# A nanobody against a peptidase U32 C-terminal domain-containing protein

The starting design is a nanobody (VHH) modelled against the strands and loops of a bacterial peptidase family U32 C-terminal domain-containing protein. Nothing here has been made or assayed; all structures and outcomes are computed. Numbering runs sequentially along each chain, without an antibody scheme.

Target, possibly one domain of the full protein: MIMADKKVGKVSHYYNHLGVAIIEVKSPFSVGDTLKFVKHGTGEELFQQAISSIQEEHKQLEKAAKGQSVGVKVDKIVHEGVEVYKI

Starting design: QVQLVEYGGGSVQAGGYLRLSCVASGSNSPIVNGGWYRQAPGKERELVASIFISGSTYYADSVKGRFTISRDNAKNTVYLQMNSLKPEDTAVYYCAALLYDGYLKRYWGQGTQVTVSS

Co-folded model of the target and the binder:
């Protein structure tokens, strides 16, 4: 059975020198979750990544909460508008 | 240095309205995430509404349909329109702004009292 992935947010900015995506959080996710990054407009999957680091104020967070923006360390470049799903 | 100043708090009768504003000064960076939190006596501070840099919004269920958050990027200001106020909305309201300066940092205002009487 194929279950639809849940959209958890979208990328609002990417800091290339840090490898950090800023994600606007619409549904919660946690360290250890696998996120799927999807190209805006086309729905093309760019990559998946198990998340090991969620950051705010140099602090590691266990969870990203709805209504917040968080920094997430990502292994590949993501552009503004990339959609983020939890699988 | 970044400072957040809240305006617009006060006392109002139930069913009334108030408009809060939060002016951020001392930063050239845009607000990544602006938000309003509230804390009633004896309760934990809770997120009431937030607005993202994209313009998307989030509301707590308790205020959805009654409160509207907005922003004016040219003035570095975040607003909260509070309609149909209830005594349960009585709290100190805090503005928060998340800014990027090499890392994400959240700044807080001093708080403004909102009192809703029956």
């Amino acid at each position: 059975m194929i279950m639809a992935d849940k959209k958890v947010g979208k990328v609002s900015h990417y800091y290339n020198h840090l490898g950090v995506a800023i994600i606007e959080v619409k549904s919660p996710f946690s360290v250890g979750d696998t996120l799927k990054f999807v190209k805006h407009g086309t729905g093309e999957e760019l990559f998946q990544q198990a998340i090991s680091s969620i950051q705010e104020e140099h602090k590691q967070l266990e969870k990203a909460a709805k209504g917040q923006s968080v920094g997430v360390k990502v292994d590949k470049i993501v552009h503004e508008g990339v959609e983020v799903y939890k699988i | 240095q970044v400072q957040l100043v809240e305006y617009g708090g006060g006392s109002v009768q139930a069913g009334g309205y108030l408009r809060l504003s939060c002016v951020a000064s001392g930063s050239n960076s845009p607000i990544v995430n602006g938000g309003w939190y509230r804390q009633a006596p004896g309760k934990e501070r809770e997120l009431v509404a937030s607005i993202f840099i994209s313009g998307s919004t989030y509301y707590a269920d308790s205020v959805k349909g009654r409160f509207t958050i907005s922003r004016d990027n040219a003035k570095n200001t975040v607003y909260l329109q509070m309609n149909s106020l209830k005594p349960e909305d009585t709290a100190v309201y805090y503005c928060a702004a998340l800014l990027y300066d090499g890392y994400l940092k959240r700044y807080w205002g001093q708080g403004t009292q909102v009192t809703v009487s029956s």

The binder's N33, L47, S50, F52 and Y58 gather around target residues K66 to S69, while its S54 and T57 hydrogen-bond to target E24 and K26. CDR3 covers target E56 to H58 and reaches Y15, I22, S69 and V70. Each mutant is built on and compared with the current lead, initially this design.

## The K66 to S69 stretch and its surroundings

The first swap is Y to D at position 58, where the CDR2 tyrosine lies against target K66 and G67. The mutant scores far below the current lead and has no reliable pose. A short carboxylate probably cannot replace the ring's broad surface, even beside a lysine.

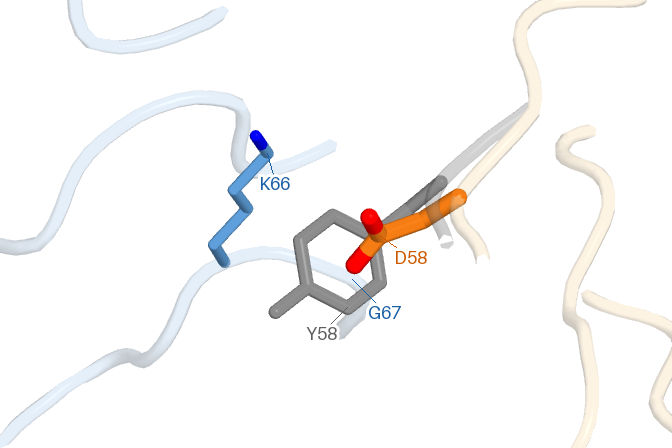
Y to D at position 58, with the old side chain gray, the new one orange, and target K66 and G67 blue. Only one of the repeated predictions is pictured each time, with dashes for its possible hydrogen bonds; the text counts only contacts that most of the models share.

One mutant combines P to I at position 30, Y to F at position 100 and R to Q at position 106. P30 has no stable contact, Y100 rests on target Y15, and R106 forms a salt bridge with target E56 and a backbone hydrogen bond to E57. It comes out far behind in the prediction, with its placement uncertain. Losing the charge pair may matter, but no swap can be singled out.

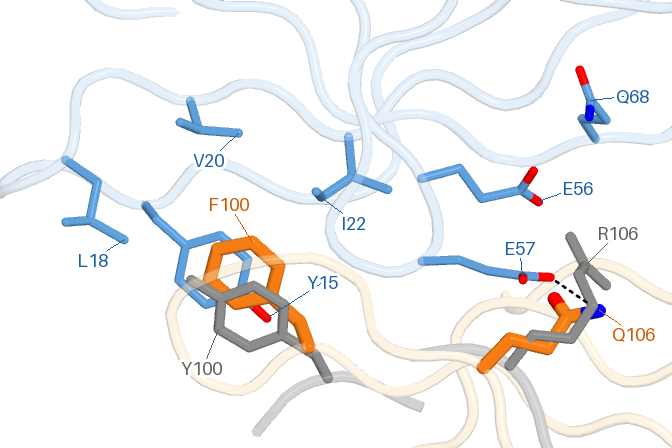
Y to F at position 100 and R to Q at position 106, with target Y15, E56 and E57.

Next come N to Q at position 33, I to L at position 53 and K to R at position 105. N33 lies on target Q68 and S69 and bonds to the S69 backbone, I53 grazes target S12 and E24, and K105 leans on target E57. Together they are far inferior by the score. No dependable pose emerges to explain which conservative change is costly.

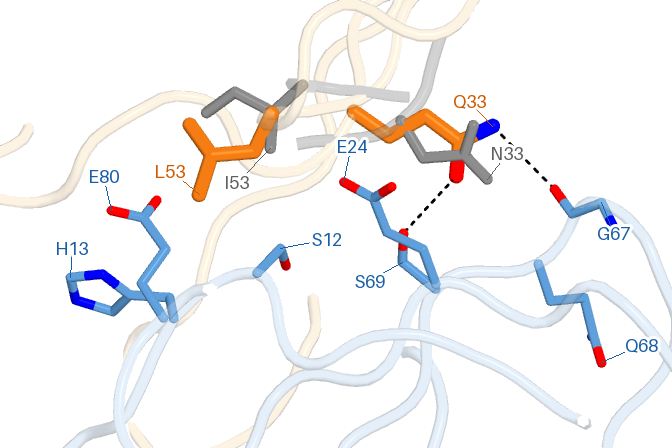
N to Q at position 33 and I to L at position 53, with target S12, E24, Q68 and S69.

F to Y at position 52 adds a hydroxyl to the CDR2 ring that sits against target E24, G67 and Q68. This scores far below the current lead, without a settled pose. The site may have no room or bonding partner for the hydroxyl.

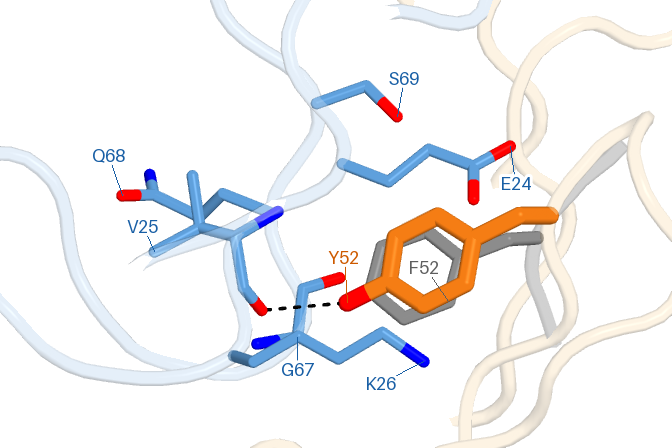
F to Y at position 52, with target E24, G67 and Q68.

F to N at position 52 trades the same ring for a small amide. The prediction puts the mutant far behind and cannot place it reliably. Asparagine likely offers too little nonpolar surface to span target E24 and G67.

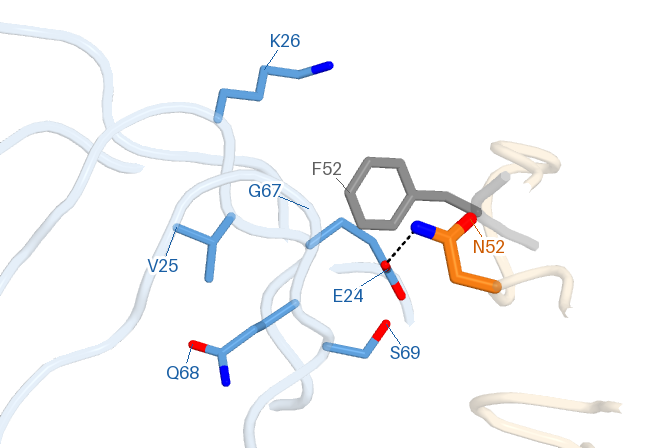
F to N at position 52, with target E24, G67 and Q68.

With F to S at position 52, a still smaller side chain takes the ring's place. The result is far inferior by the score, and the pose is again uncertain. Serine presumably leaves most of that space empty.

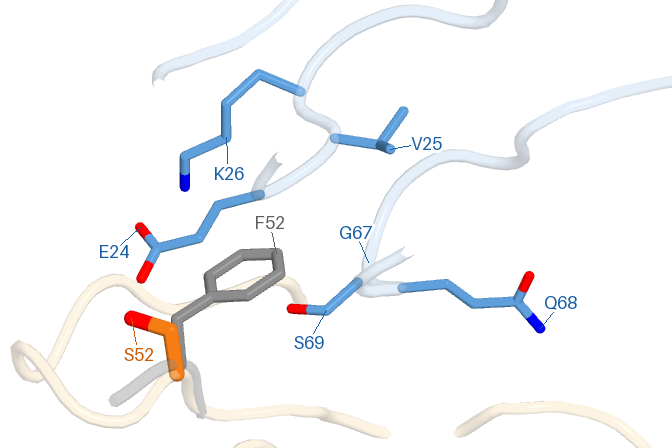
F to S at position 52, laid onto the earlier design's pose, with target E24, G67 and Q68.

T to S at position 57 removes a methyl from a CDR2 residue whose backbone bonds to target K26. The mutant scores level with the current lead and is not kept. The bond persists, probably because it needs no particular side chain. Elsewhere, binder N33 rearranges its hydrogen bonds and F52 loses contact with target Q68.

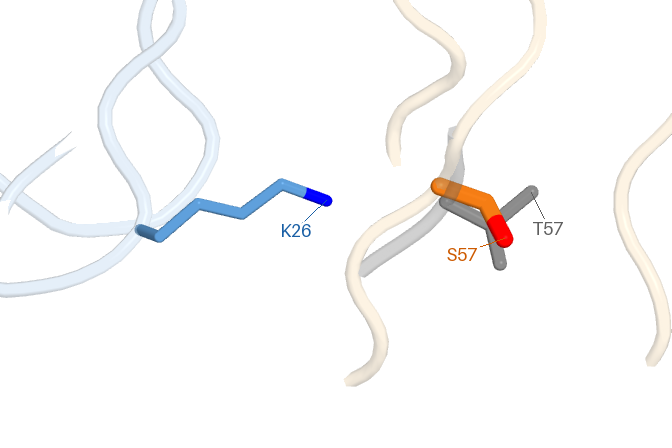
T to S at position 57, with target K26.

S to G at position 50 deletes a CDR2 side chain that hydrogen-bonds to the backbone of target G67. It comes out far behind in the prediction, lacking a trustworthy pose. That bond may anchor the binder, though glycine's flexibility could also contribute.

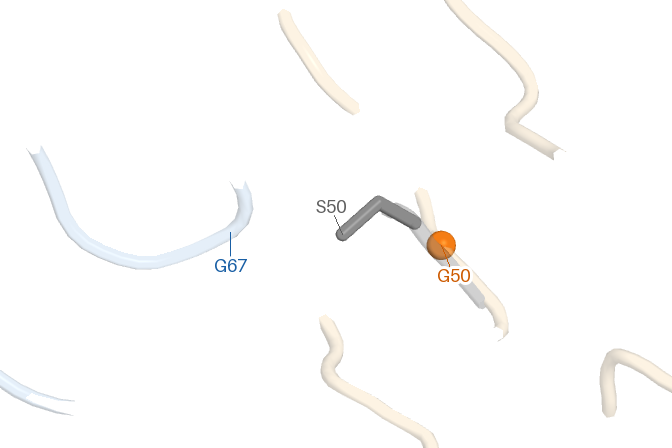
S to G at position 50, with target G67.

## CDR3 and CDR2 across the target's face

Another mutant carries S to N at position 56, Y to L at position 100 and L to R at position 104. S56 skims target K10, E24 and K26, and Y100 meets target Y15. L104 covers target I22 and V70 and pairs its backbone with that of E57. The combination scores far below the current lead and cannot be positioned with confidence. A charge on that hydrophobic patch is a plausible cause, but it is not isolated.

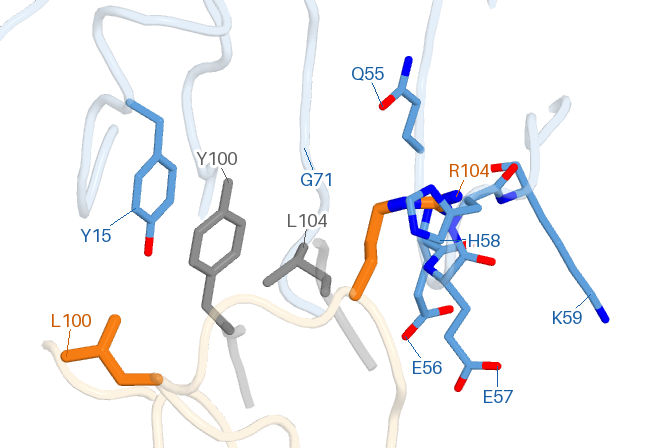
L to R at position 104 and Y to L at position 100, laid onto the earlier design's pose, with target Y15, E56 and E57.

F to T at position 52, Y to I at position 100 and Y to H at position 103 replace rings that touch, respectively, target E24, G67 and Q68; Y15; and E57 and H58. By the score, the mutant is far inferior, and its pose is unresolved. Earlier results at position 52 suggest that this swap could suffice, leaving the others' effects unknown.

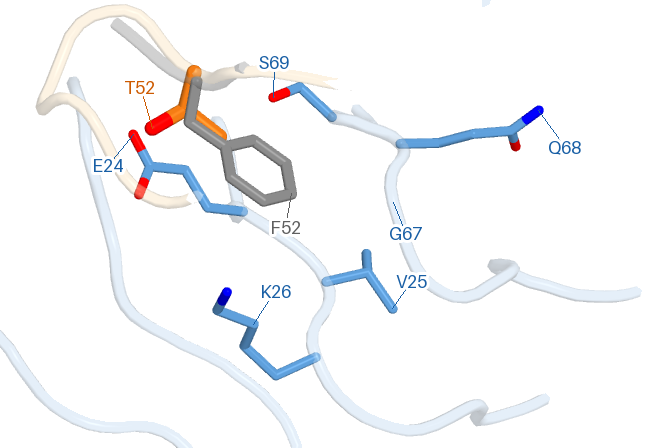
F to T at position 52, laid onto the earlier design's pose, with target E24, G67 and Q68.

Y to P at position 103 changes only the residue lying on target E57 and H58. It falls far behind in the prediction, with no clear placement. Proline removes both the aromatic ring and the backbone NH, and may distort CDR3.

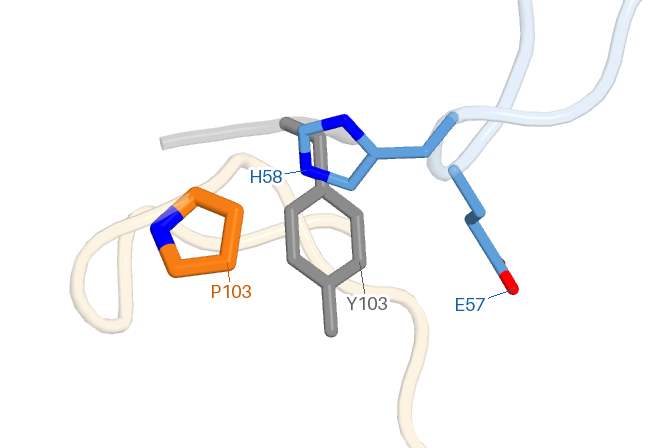
Y to P at position 103, with target E57 and H58.

## The target surface from K10 to K26

S to D at position 56 puts a charge where serine only brushes target K10, E24 and K26. The mutant scores above the starting design and becomes the current lead. D56 forms salt bridges with both lysines, which apparently outweigh repulsion from nearby target E24.

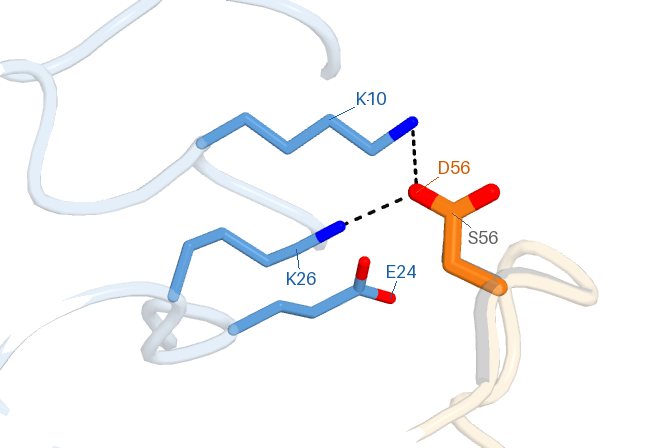
S to D at position 56, with target K10, E24 and K26.

V to Y at position 32 enlarges a CDR1 residue that scarcely reaches target I22 and S69. This comes out far ahead in the prediction and is carried forward alongside D56. The ring lies against target H13, Y15 and I22 and hydrogen-bonds to Y15. It likely fills space that valine leaves open.

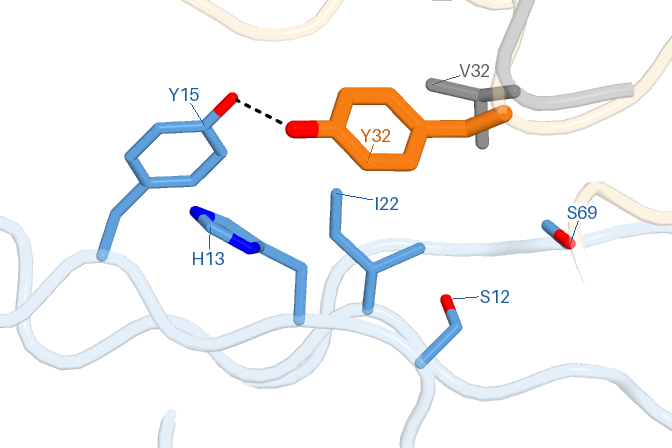
V to Y at position 32, with target H13, Y15 and I22.

## The surface around I22, E56 and S69

G to R at position 34, L to Q at position 98 and Y to E at position 100 arrive together. In the current lead, G34 makes no lasting contact, L98 touches target S69, and Y100 rests on target Y15 and L18 while bonding to H17. The mutant is superior by the score, so all three swaps stay.

Q98 keeps the contact with target S69 and adds hydrogen bonds to its backbone and to E56. E100 touches and bonds to target Y15, while R34 finds no steady partner. Binder Y103 also gains a backbone bond with target E57. The new polar contacts may explain the gain, but this mutant cannot apportion credit.

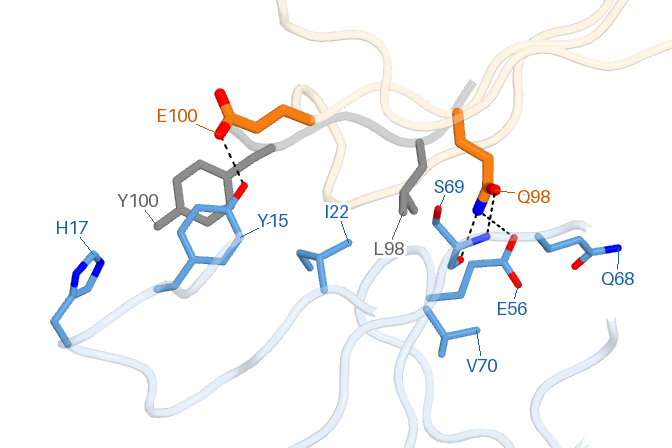
Y to E at position 100 and L to Q at position 98, with target Y15, E56 and S69.

F to L at position 52 substitutes a branched chain for the ring, which now touches target E24, K26, G67 and Q68. It scores far below the current lead. The pose shifts, L52 meets target S12 instead, and hydrogen bonds to target Y15, G67 and Q68 disappear. Hydrophobicity alone seems insufficient without phenylalanine's flat shape.

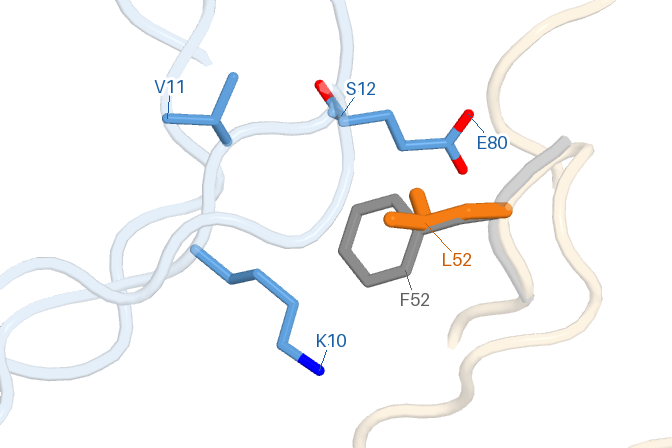
F to L at position 52, with the old binder laid onto the new pose, beside target K10, V11 and S12.

Y to F at position 32 removes the hydroxyl that bonds to target Y15 from the ring resting on H13 and I22. The prediction is about even, and Y32 stays. F32 keeps both packing contacts, suggesting that the ring supplies most of the benefit.

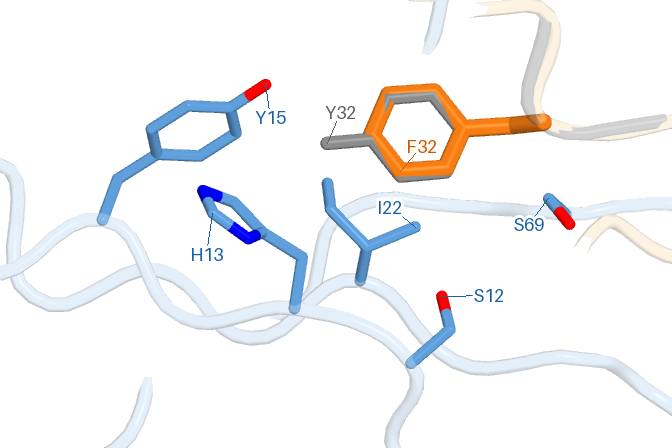
Y to F at position 32, with target H13, Y15 and I22.

L to A at position 104 trims a CDR3 side chain nestled among target I22, E56, S69 and V70. The mutant is far inferior by the score. Alanine makes only glancing contacts, and new backbone bonds from binder G102 to target E57 and H58 apparently cannot make up for the lost packing.

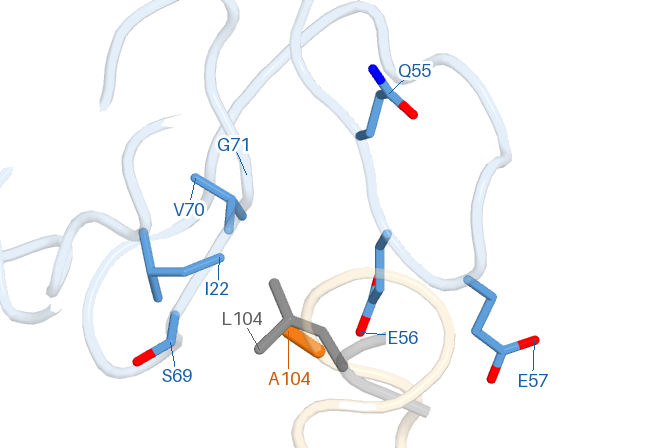
L to A at position 104, with target I22, E56, S69 and V70.

Q to L at position 98 restores leucine where glutamine bonds to target E56 and the S69 backbone. It comes out behind in the prediction, so Q98 stays. Leucine touches both residues but forms neither bond. This supports a contribution from the amide, at least alongside binder R34 and E100.

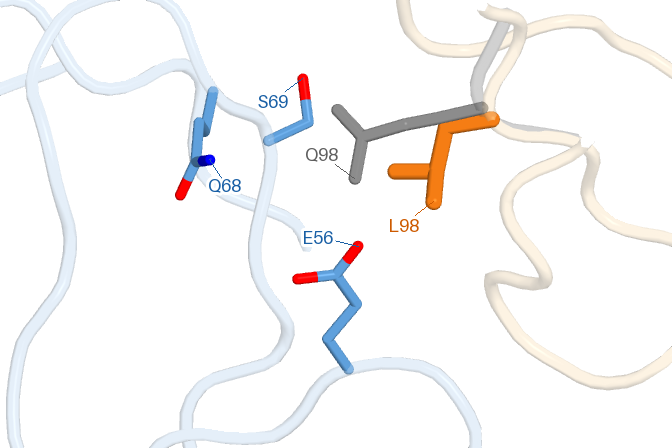
Q to L at position 98, with target E56, Q68 and S69.

## The whole interface

The best design carries Y32, R34, D56, Q98 and E100. It scores far above the start, and its interface is predicted with confidence.

Final design: QVQLVEYGGGSVQAGGYLRLSCVASGSNSPIYNRGWYRQAPGKERELVASIFISGDTYYADSVKGRFTISRDNAKNTVYLQMNSLKPEDTAVYYCAAQLEDGYLKRYWGQGTQVTVSS

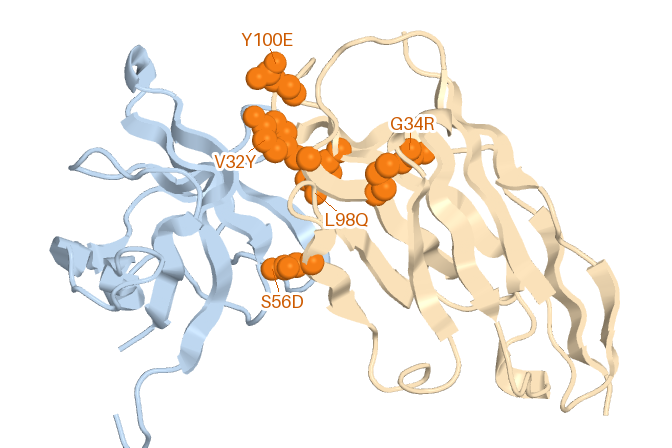
The final complex, with the target pale blue, the binder pale orange and side chains that differ from the start as orange spheres.

The predictions favor closely fitted nonpolar side chains at three binder positions: phenylalanine at 52 against target E24 and G67, an aromatic ring at 32 over target H13 and I22, and leucine at 104 on target I22 and V70. Around these, they favor serine at 50 bonding to the target's G67 backbone, aspartate at 56 facing target K10, and glutamine at 98 linking target E56 and S69. The binder's tyrosines at 58 and 103 appear worth keeping, while the separate value of its R34, E100 and R106 is unresolved.

The predictions disfavor adding a hydroxyl to the ring at binder position 52 or replacing it with a smaller side chain. They likewise argue against glycine at 50, aspartate at 58, leucine at 98, proline at 103 and alanine at 104.